# Fitting a helical minibinder to a phage connector protein

A leucine lies on the outer face of a helix, offering a greasy patch between a glutamate and an aspartate. It marks the middle of the binding site on this target, the phage gp6-like head-tail connector protein from Halopseudomonas xinjiangensis.

Target sequence: MLITIEAAKAHLQMDHNDADAEITQLATEASLLVLDYLKKPAIEWQDEAGLPINVPGPVSVAVKLVLGEIFKNREAAADPLSLSVVRLLDRLREPTFA

Starting minibinder, 86 residues: SMSLEEQEEYLEQRIIRLEAAFESWLQQFQITLNMHERQKAKGSSQSLVDFLADYAVYFIQAMERVIRNRAIVQQQLAEVRRRMNQ

Computed backbone of the complex, before any changes:
């Protein structure tokens, strides 16, 4: 999970705790989709407890945007990695050579 | 240097953090397994399915590290408590 539960709830404008388990699940799934796109394990961005640490701003924003899409369209088959998210993440993909 | 009482408190707080860490990794492991099964069932790309399986292994390894670290800290705490009773 590359964002905190608090950041996830703030992004979804949720002011209660009744869905914290669902939000944690969706935020973790959003994080895994972003990590898969980057072809990168999150080892440098998670602390000893698997909480976010030193996460680049573009990665944090991408996870929030993917979370918003998943939350809005939990049954939808649409790709939550929008063109806007992909363009943001492409700045973090390593060059193909060296 | 820390007193024995300060060492005891530090080690007790360390155990609390390690137990919370184990629960956090376990939750992420369970979510990843469930996601892996859902993505397989809906026919998602083999690349995503394989990535999720690899990530599940990463979460198991993280839990193993936490278990080992907690055992070490528990031994240190027992030793501090033994010294406090002398």
């Amino acid at each position: 999970m590359l964002i905190t539960i608090e950041a996830a709830k703030a992004h979804l404008q949720m002011d209660h705790n009744d869905a914290d388990a669902e939000i944690t699940q969706l935020a973790t799934e959003a994080s895994l989709l972003v990590l898969d796109y980057l072809k990168k394990p999150a080892i440098e961005w998670q602390d000893e407890a698997g909480l976010p640490i030193n996460v680049p701003g573009p990665v944090s924003v991408a996870v929030k945007l993917v979370l918003g899409e998943i939350f809005k369209n939990r049954e939808a088959a649409a790709d939550p990695l929008s063109l806007s998210v992909v363009r943001l993440l492409d700045r973090l993909r390593e060059p193909t050579f060296a | 240097s820390m007193s024995l009482e300060e060492q005891e408190e530090y080690l007790e707080q360390r155990i609390i953090r390690l137990e919370a860490a184990f629960e956090s990794w376990l939750q992420q492991f369970q979510i990843t397994l469930n996601m892996h099964e859902r993505q397989k069932a809906k026919g998602s790309s083999q690349s995503l399915v394989d990535f999720l399986a690899d990530y599940a292994v990463y979460f198991i390894q993280a839990m193993e590290r936490v278990i080992r670290n907690r055992a070490i800290v528990q031994q240190q705490l027992a030793e501090v408590r033994r010294r406090m009773n002398q």

That leucine is the target's L32. The starting binder laid two helices across it, with the first also reaching the target loop from Q46 to G50. Mutations were made on the running best, and each new design was compared with it. Every structure and outcome here was predicted by computer, and no binding was measured.

## 1. L52→F

Binder L52, on the second helix, packed against the target's L32. With phenylalanine in its place, the design came out far behind in the prediction.

No convincing bound arrangement emerged, so there were no new contacts to inspect. Phenylalanine is hydrophobic like leucine, but its ring is larger and rigid, and it may not have fitted the space beside L32. The starting design remained the running best.

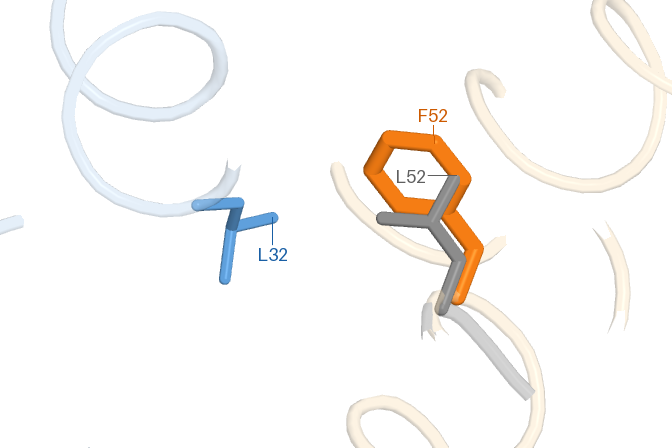
Binder L52→F beside target L32, with the old side chain in gray, the new one in orange and target residues in blue. Only one of the repeated predictions is pictured each time, with dashes for its possible hydrogen bonds; the discussion ignores those that don't recur across predictions.

## 2. M35→F

On the first helix, binder M35 rested against the target's E29, L32 and L33. The phenylalanine version came out ahead in the prediction and became the running best.

F35 touched the same residues, while binder Y55 stopped packing against target A42. The gain probably lay in the quality of the fit: a flat ring can cover leucines and the carbon stem of a glutamate, and it has less flexibility to give up on binding than methionine.

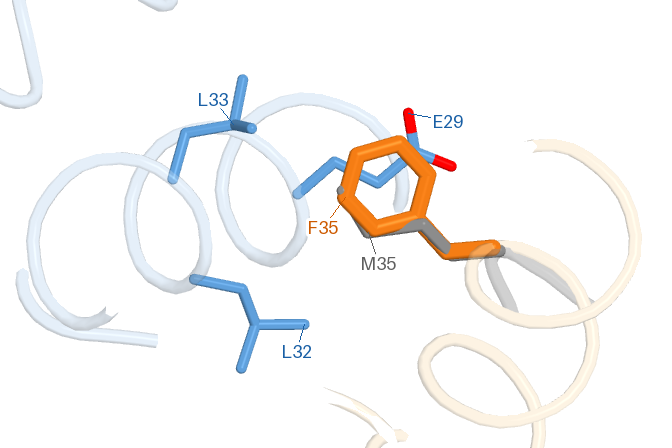
Binder M35→F with target E29, L32 and L33.

## 3. F35→I and R65→S

This design changed binder F35, which covered target E29, L32 and L33, along with R65, a second-helix residue with no consistent target contact. The prediction put it far behind, and neither mutation was kept.

The binder could no longer be placed on the target with confidence. Isoleucine is shorter than phenylalanine and branches next to the backbone, so it may have covered the patch poorly. An effect of R65→S on the binder's own helix could not be excluded.

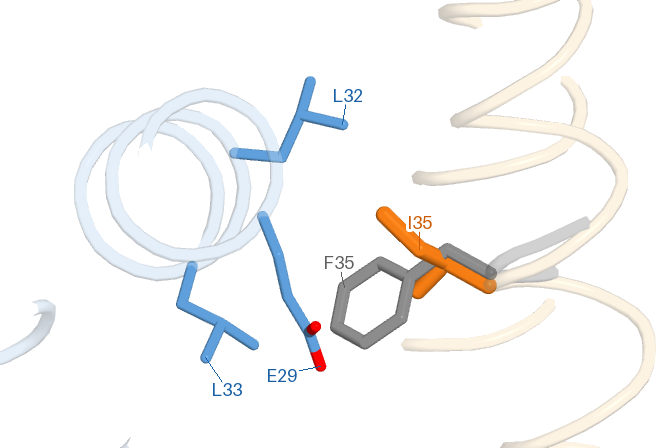
Binder F35→I with target E29, L32 and L33.

## 4. F35→L

Here binder F35 alone was replaced, exchanging the ring that lay on target E29, L32 and L33 for leucine. The design fell far behind in the prediction, so F35 stayed.

The new leucine still met target E29 and L32 but missed L33, and binder I31 lost touch with target T24. Methionine and phenylalanine had both reached L33, which suggested that this position needed reach as well as hydrophobicity.

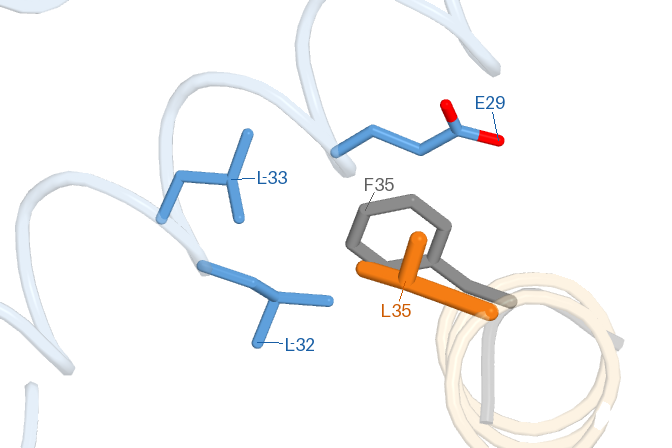
Binder F35→L with target E29, L32 and L33.

## 5. R38→K

Binder R38, further along the first helix, formed a salt bridge with target E29. Lysine came out level in the prediction, and the running best kept its arginine.

K38 made the same salt bridge. Both side chains carry a positive charge on a long, flexible stem, and either apparently served this glutamate.

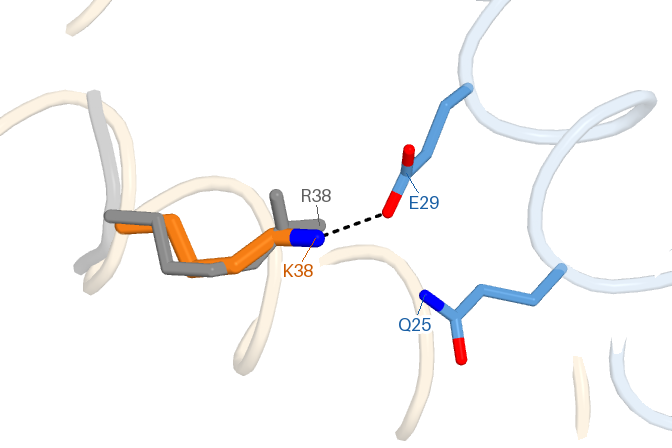
Binder R38→K near target Q25 and E29.

## 6. R17→D and S24→N

Both mutations lay on the binder's first helix, where R17 had no lasting target contact and S24 hydrogen-bonded to the backbone of target A49. Together they came out ahead in the prediction, and both entered the running best.

N24 kept the bond to A49, and D17 stayed clear of the target, so the contacts did not explain the gain. Asparagine offers a longer hydrogen-bond donor, while the charge reversal might have altered interactions within the binder. This design could not separate the two.

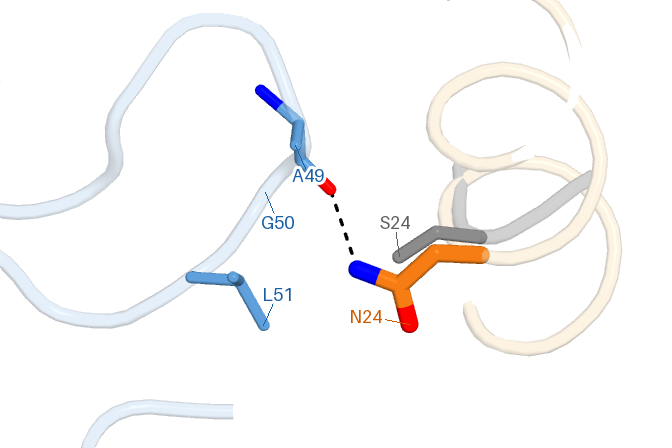
Binder S24→N beside target A49, G50 and L51.

## 7. N69→S

Binder N69, on the second helix, donated a hydrogen bond to target E48. Shortening it to serine left the prediction about where it had been, and the mutation was not carried forward.

S69 only grazed E48. The lost bond seemed to be worth little, as is common at the edge of an interface, where water can take the partner's place.

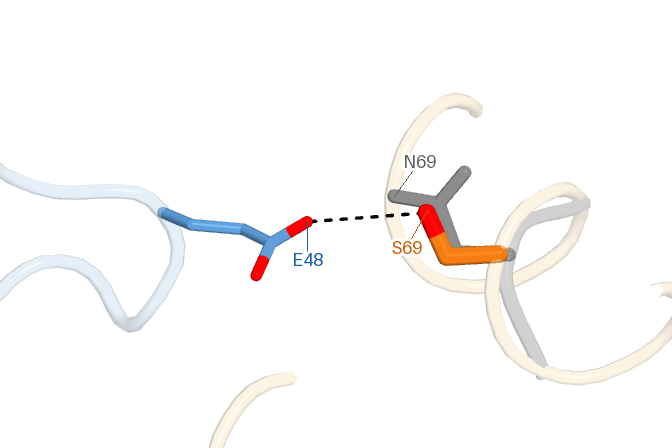
Binder N69→S near target E48.

## 8. I31→T and L52→I

Binder I31 packed on the target's T24, Q25 and T28, and binder L52 on its L32. Changing both left the design far behind in the prediction, and it was dropped.

T31 held on to Q25 and T28 but lost T24, while I52 made no steady contact with the target. Threonine is smaller and more polar than isoleucine, and isoleucine carries its bulk closer to the backbone than leucine. Either change could have loosened the packing, and their shares of the loss were unknown.

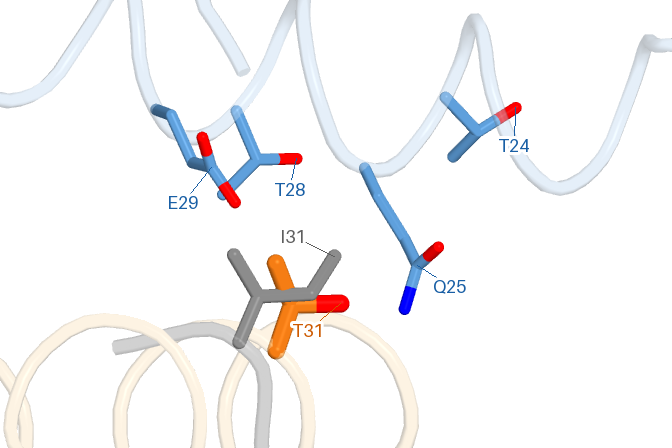
Binder I31→T with target T24, Q25, T28 and E29.

## 9. N24→S

Binder N24, hydrogen-bonded to the backbone of target A49, was returned to serine while D17 stayed in place. In the prediction this design drew level with the running best, which retained N24.

S24 made the same bond, and binder L18 now packed against target E48. Since either small donor served, the gain in design 6 may have owed more to R17→D, though by no visible contact.

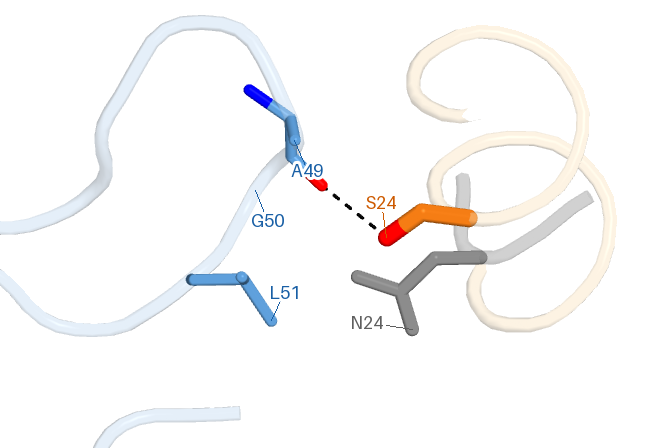
Binder N24→S beside target A49, G50 and L51.

## 10. R14→E and L18→V

Early in the first helix, binder R14 formed a salt bridge with target E48, and L18 brushed the same glutamate. The double mutant came out neither ahead nor behind in the prediction and was not adopted.

Neither E14 nor V18 kept a regular target contact. Even a charge reversal was tolerated, which suggested that this peripheral salt bridge contributed little.

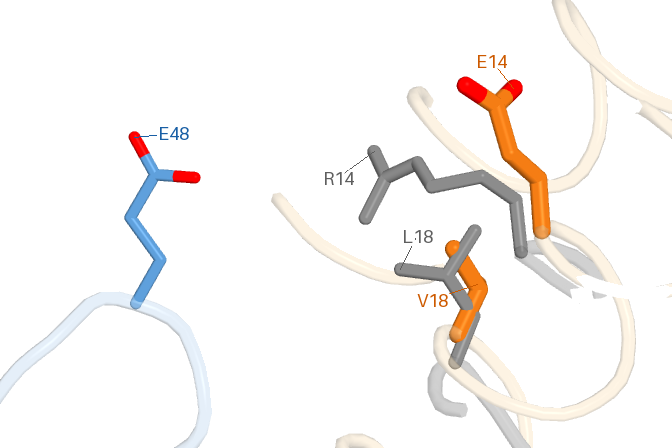
Binder R14→E and L18→V near target E48.

## 11. N69→A

Binder N69, the hydrogen-bond partner of target E48, was cut back to alanine. The predicted standing hardly moved, so the running best was unchanged.

A69 made only glancing contact with E48, and its methyl group cannot hydrogen-bond. Together with the serine result, this implied that the bond was dispensable.

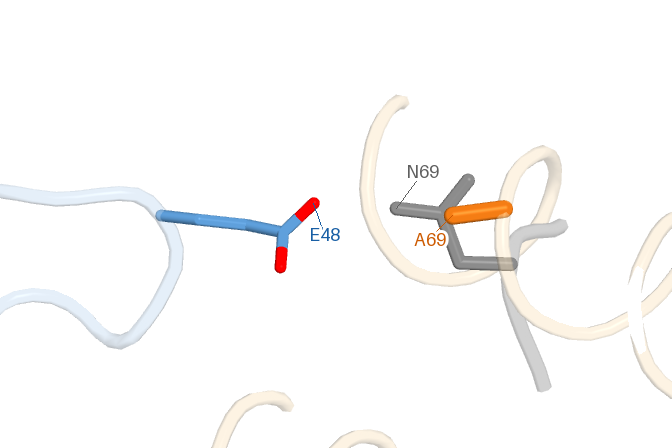
Binder N69→A near target E48.

## 12. R38→K

Lysine again replaced binder R38, the salt-bridge partner of target E29, now in a binder carrying D17 and N24. The two designs were about even in the prediction, and R38 remained.

K38 paired with E29 as before. Both versions were positive, so these designs did not show what removing the charge would cost.

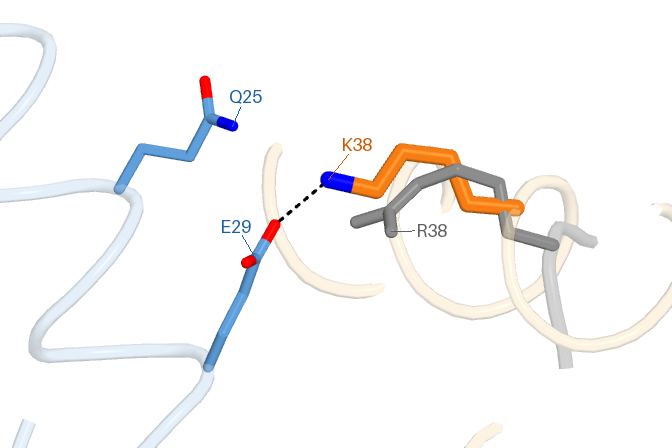
Binder R38→K with target Q25 and E29.

## 13. Y58→W

Binder Y58, on the second helix, leaned on target I43. Tryptophan came out roughly level in the prediction and was not kept.

W58 packed on target A42 as well as I43. There was apparently room for the larger ring, but touching more of the target did not by itself improve the design.

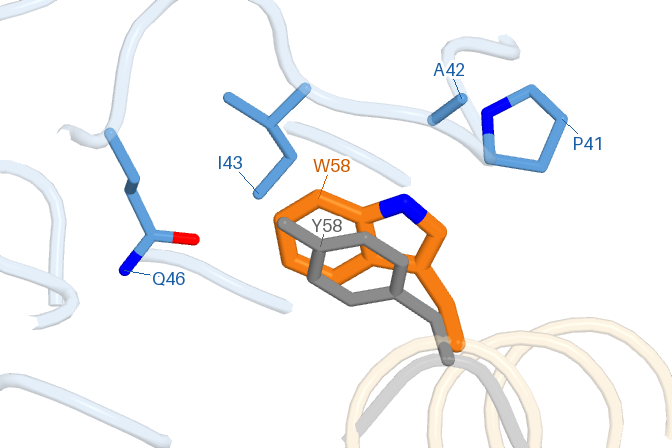
Binder Y58→W with target P41, A42, I43 and Q46.

## 14. Q28→R

From the first helix, binder Q28 hydrogen-bonded to target Q46 and to the backbones of target M1 and G50. Arginine sent the design far behind in the prediction, so Q28 stayed.

R28 kept the bonds to Q46 and G50 but merely packed against M1. Elsewhere, binder F35 lost target L32, binder F59 gained it, and binder Y55 bonded to the backbone of target K40. Arginine's side chain donates hydrogen bonds but cannot accept them, and its length may have nudged the whole binder out of position.

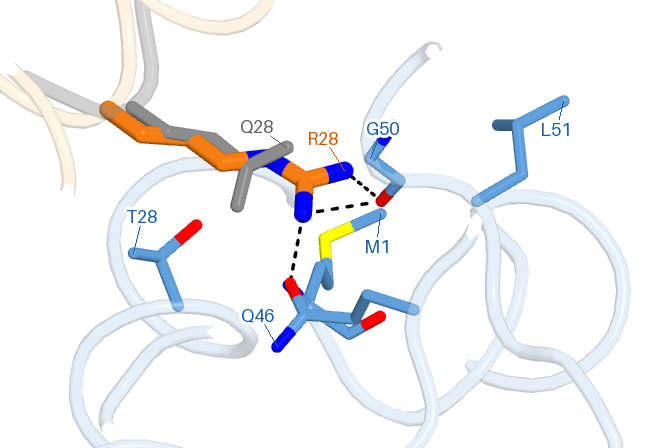
Binder Q28→R among target M1, T28, Q46, G50 and L51.

## 15. L18→I and Q28→E

Binder L18 lightly touched target E48, while binder Q28 linked target M1, Q46 and G50. With both mutated, the prediction was essentially a tie, and neither change was retained.

I18 had no stable target contact. E28 lost the bond to G50 but kept those to Q46 and the M1 backbone. Glutamate shares glutamine's length and can accept hydrogen bonds, which may explain why it was tolerated where arginine was not.

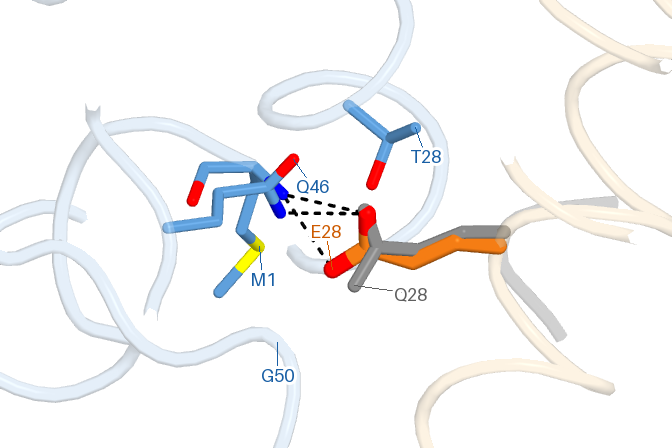
Binder Q28→E among target M1, T28, Q46 and G50.

## 16. L48→F and Y55→L

On the second helix, binder L48 packed against target L33 and D36, and binder Y55 against target L32 and L35. The pair of mutations came out about even in the prediction, leaving the running best as it was.

F48 kept the leucine's partners, whereas L55 only skimmed target L32, L35, P41 and A42. Binder N24 gained a bond to the backbone of target G50, and binder F51 reached target K40. Both mutations may have been harmless, or a gain may have offset a loss.

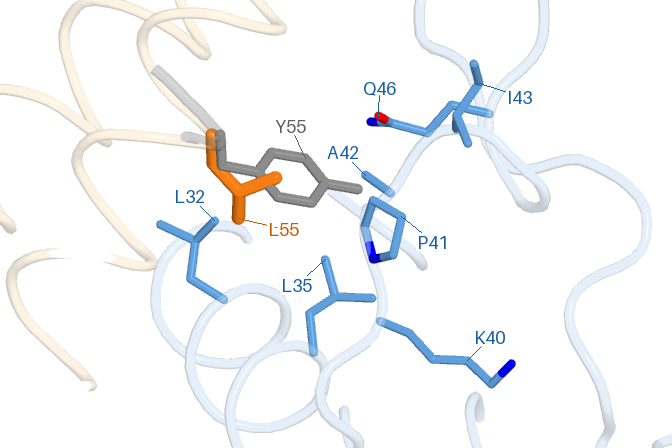
Binder Y55→L with target L32, L35, K40, P41, A42, I43 and Q46.

## 17. Y55→H

Binder Y55, lying on target L32 and L35, was changed alone to histidine. This design came out ahead in the prediction and took over as the running best.

H55 packed on target L32 and A42 and hydrogen-bonded to the A42 backbone. Binder F35 lost its contact with L32, and the N24 and F51 contacts gained in design 16 appeared again. Since those had brought no net gain there, the likelier explanation was histidine itself. Its compact ring could pack and bond at once, perhaps more comfortably than tyrosine, which had made such a bond in the starting design.

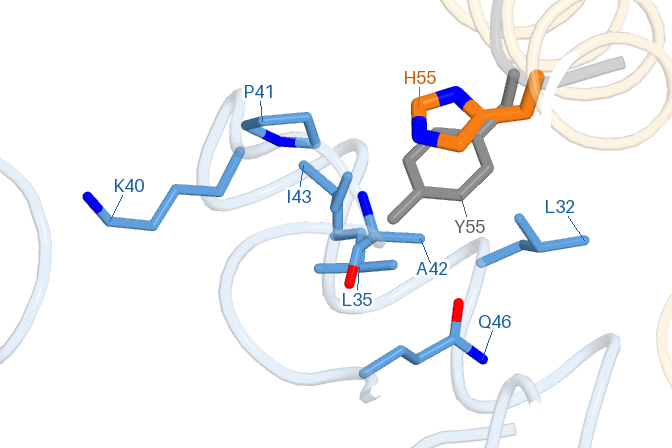
Binder Y55→H with target L32, L35, K40, P41, A42, I43 and Q46.

## 18. Q74→K

Binder Q74, well along the second helix, had no persistent contact with the target. Lysine made no appreciable difference in the prediction and was not kept.

K74 also stayed away from the interface, so its added charge presumably had no target partner close enough to matter.

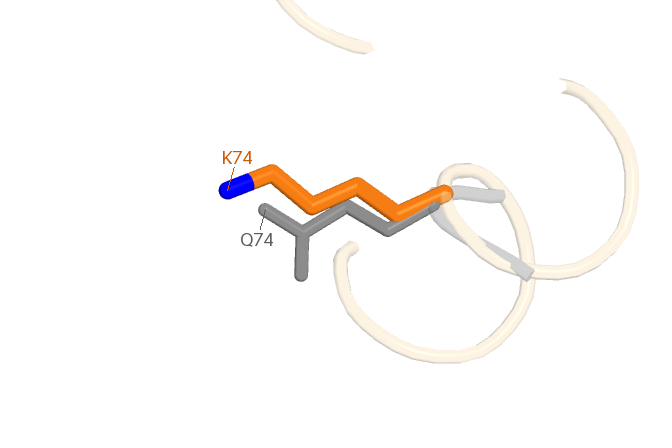
Binder Q74→K, with no target residue near enough to be drawn.

## The best design and what this target wants

Design 17 was the best overall. It carried R17→D, S24→N, M35→F and Y55→H, and it came out far ahead of the start, with a confidently predicted interface.

Its sequence: SMSLEEQEEYLEQRIIDLEAAFENWLQQFQITLNFHERQKAKGSSQSLVDFLADHAVYFIQAMERVIRNRAIVQQQLAEVRRRMNQ

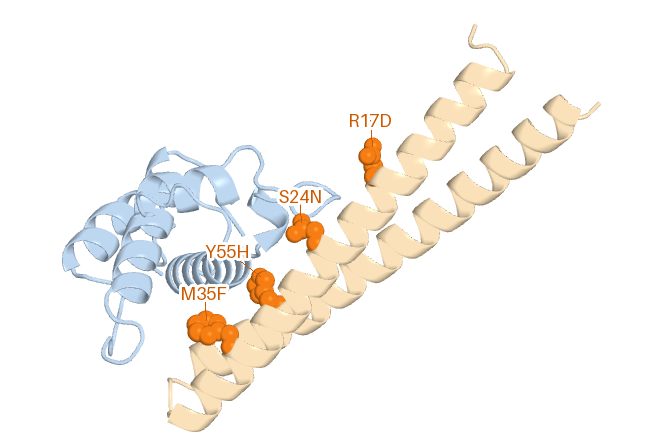
The final complex, with the target in pale blue, the binder in pale orange and side chains that differ from the start as orange spheres.

The predictions favored close hydrophobic packing along the target helix bearing L32. Binder position 35 did best with phenylalanine reaching target E29 and L33, position 52 with leucine on target L32, and position 55 with histidine packing and bonding at target A42. I31 was worth keeping, although it was never changed alone. Binder T32, L48, F51 and Y58 extended this surface, and W25, never mutated, lay against the target's Q46 to G50 loop.

Around that core, the predictions favored glutamine or glutamate at binder position 28 and accepted serine or asparagine at 24 and either arginine or lysine at 38. Aspartate at 17 accompanied a gain that the contacts did not explain, while the contacts from 14, 18 and 69 to target E48 appeared optional. The changes to avoid were a shorter, branched side chain at 35, phenylalanine at 52, arginine at 28, and the combination of threonine at 31 with isoleucine at 52.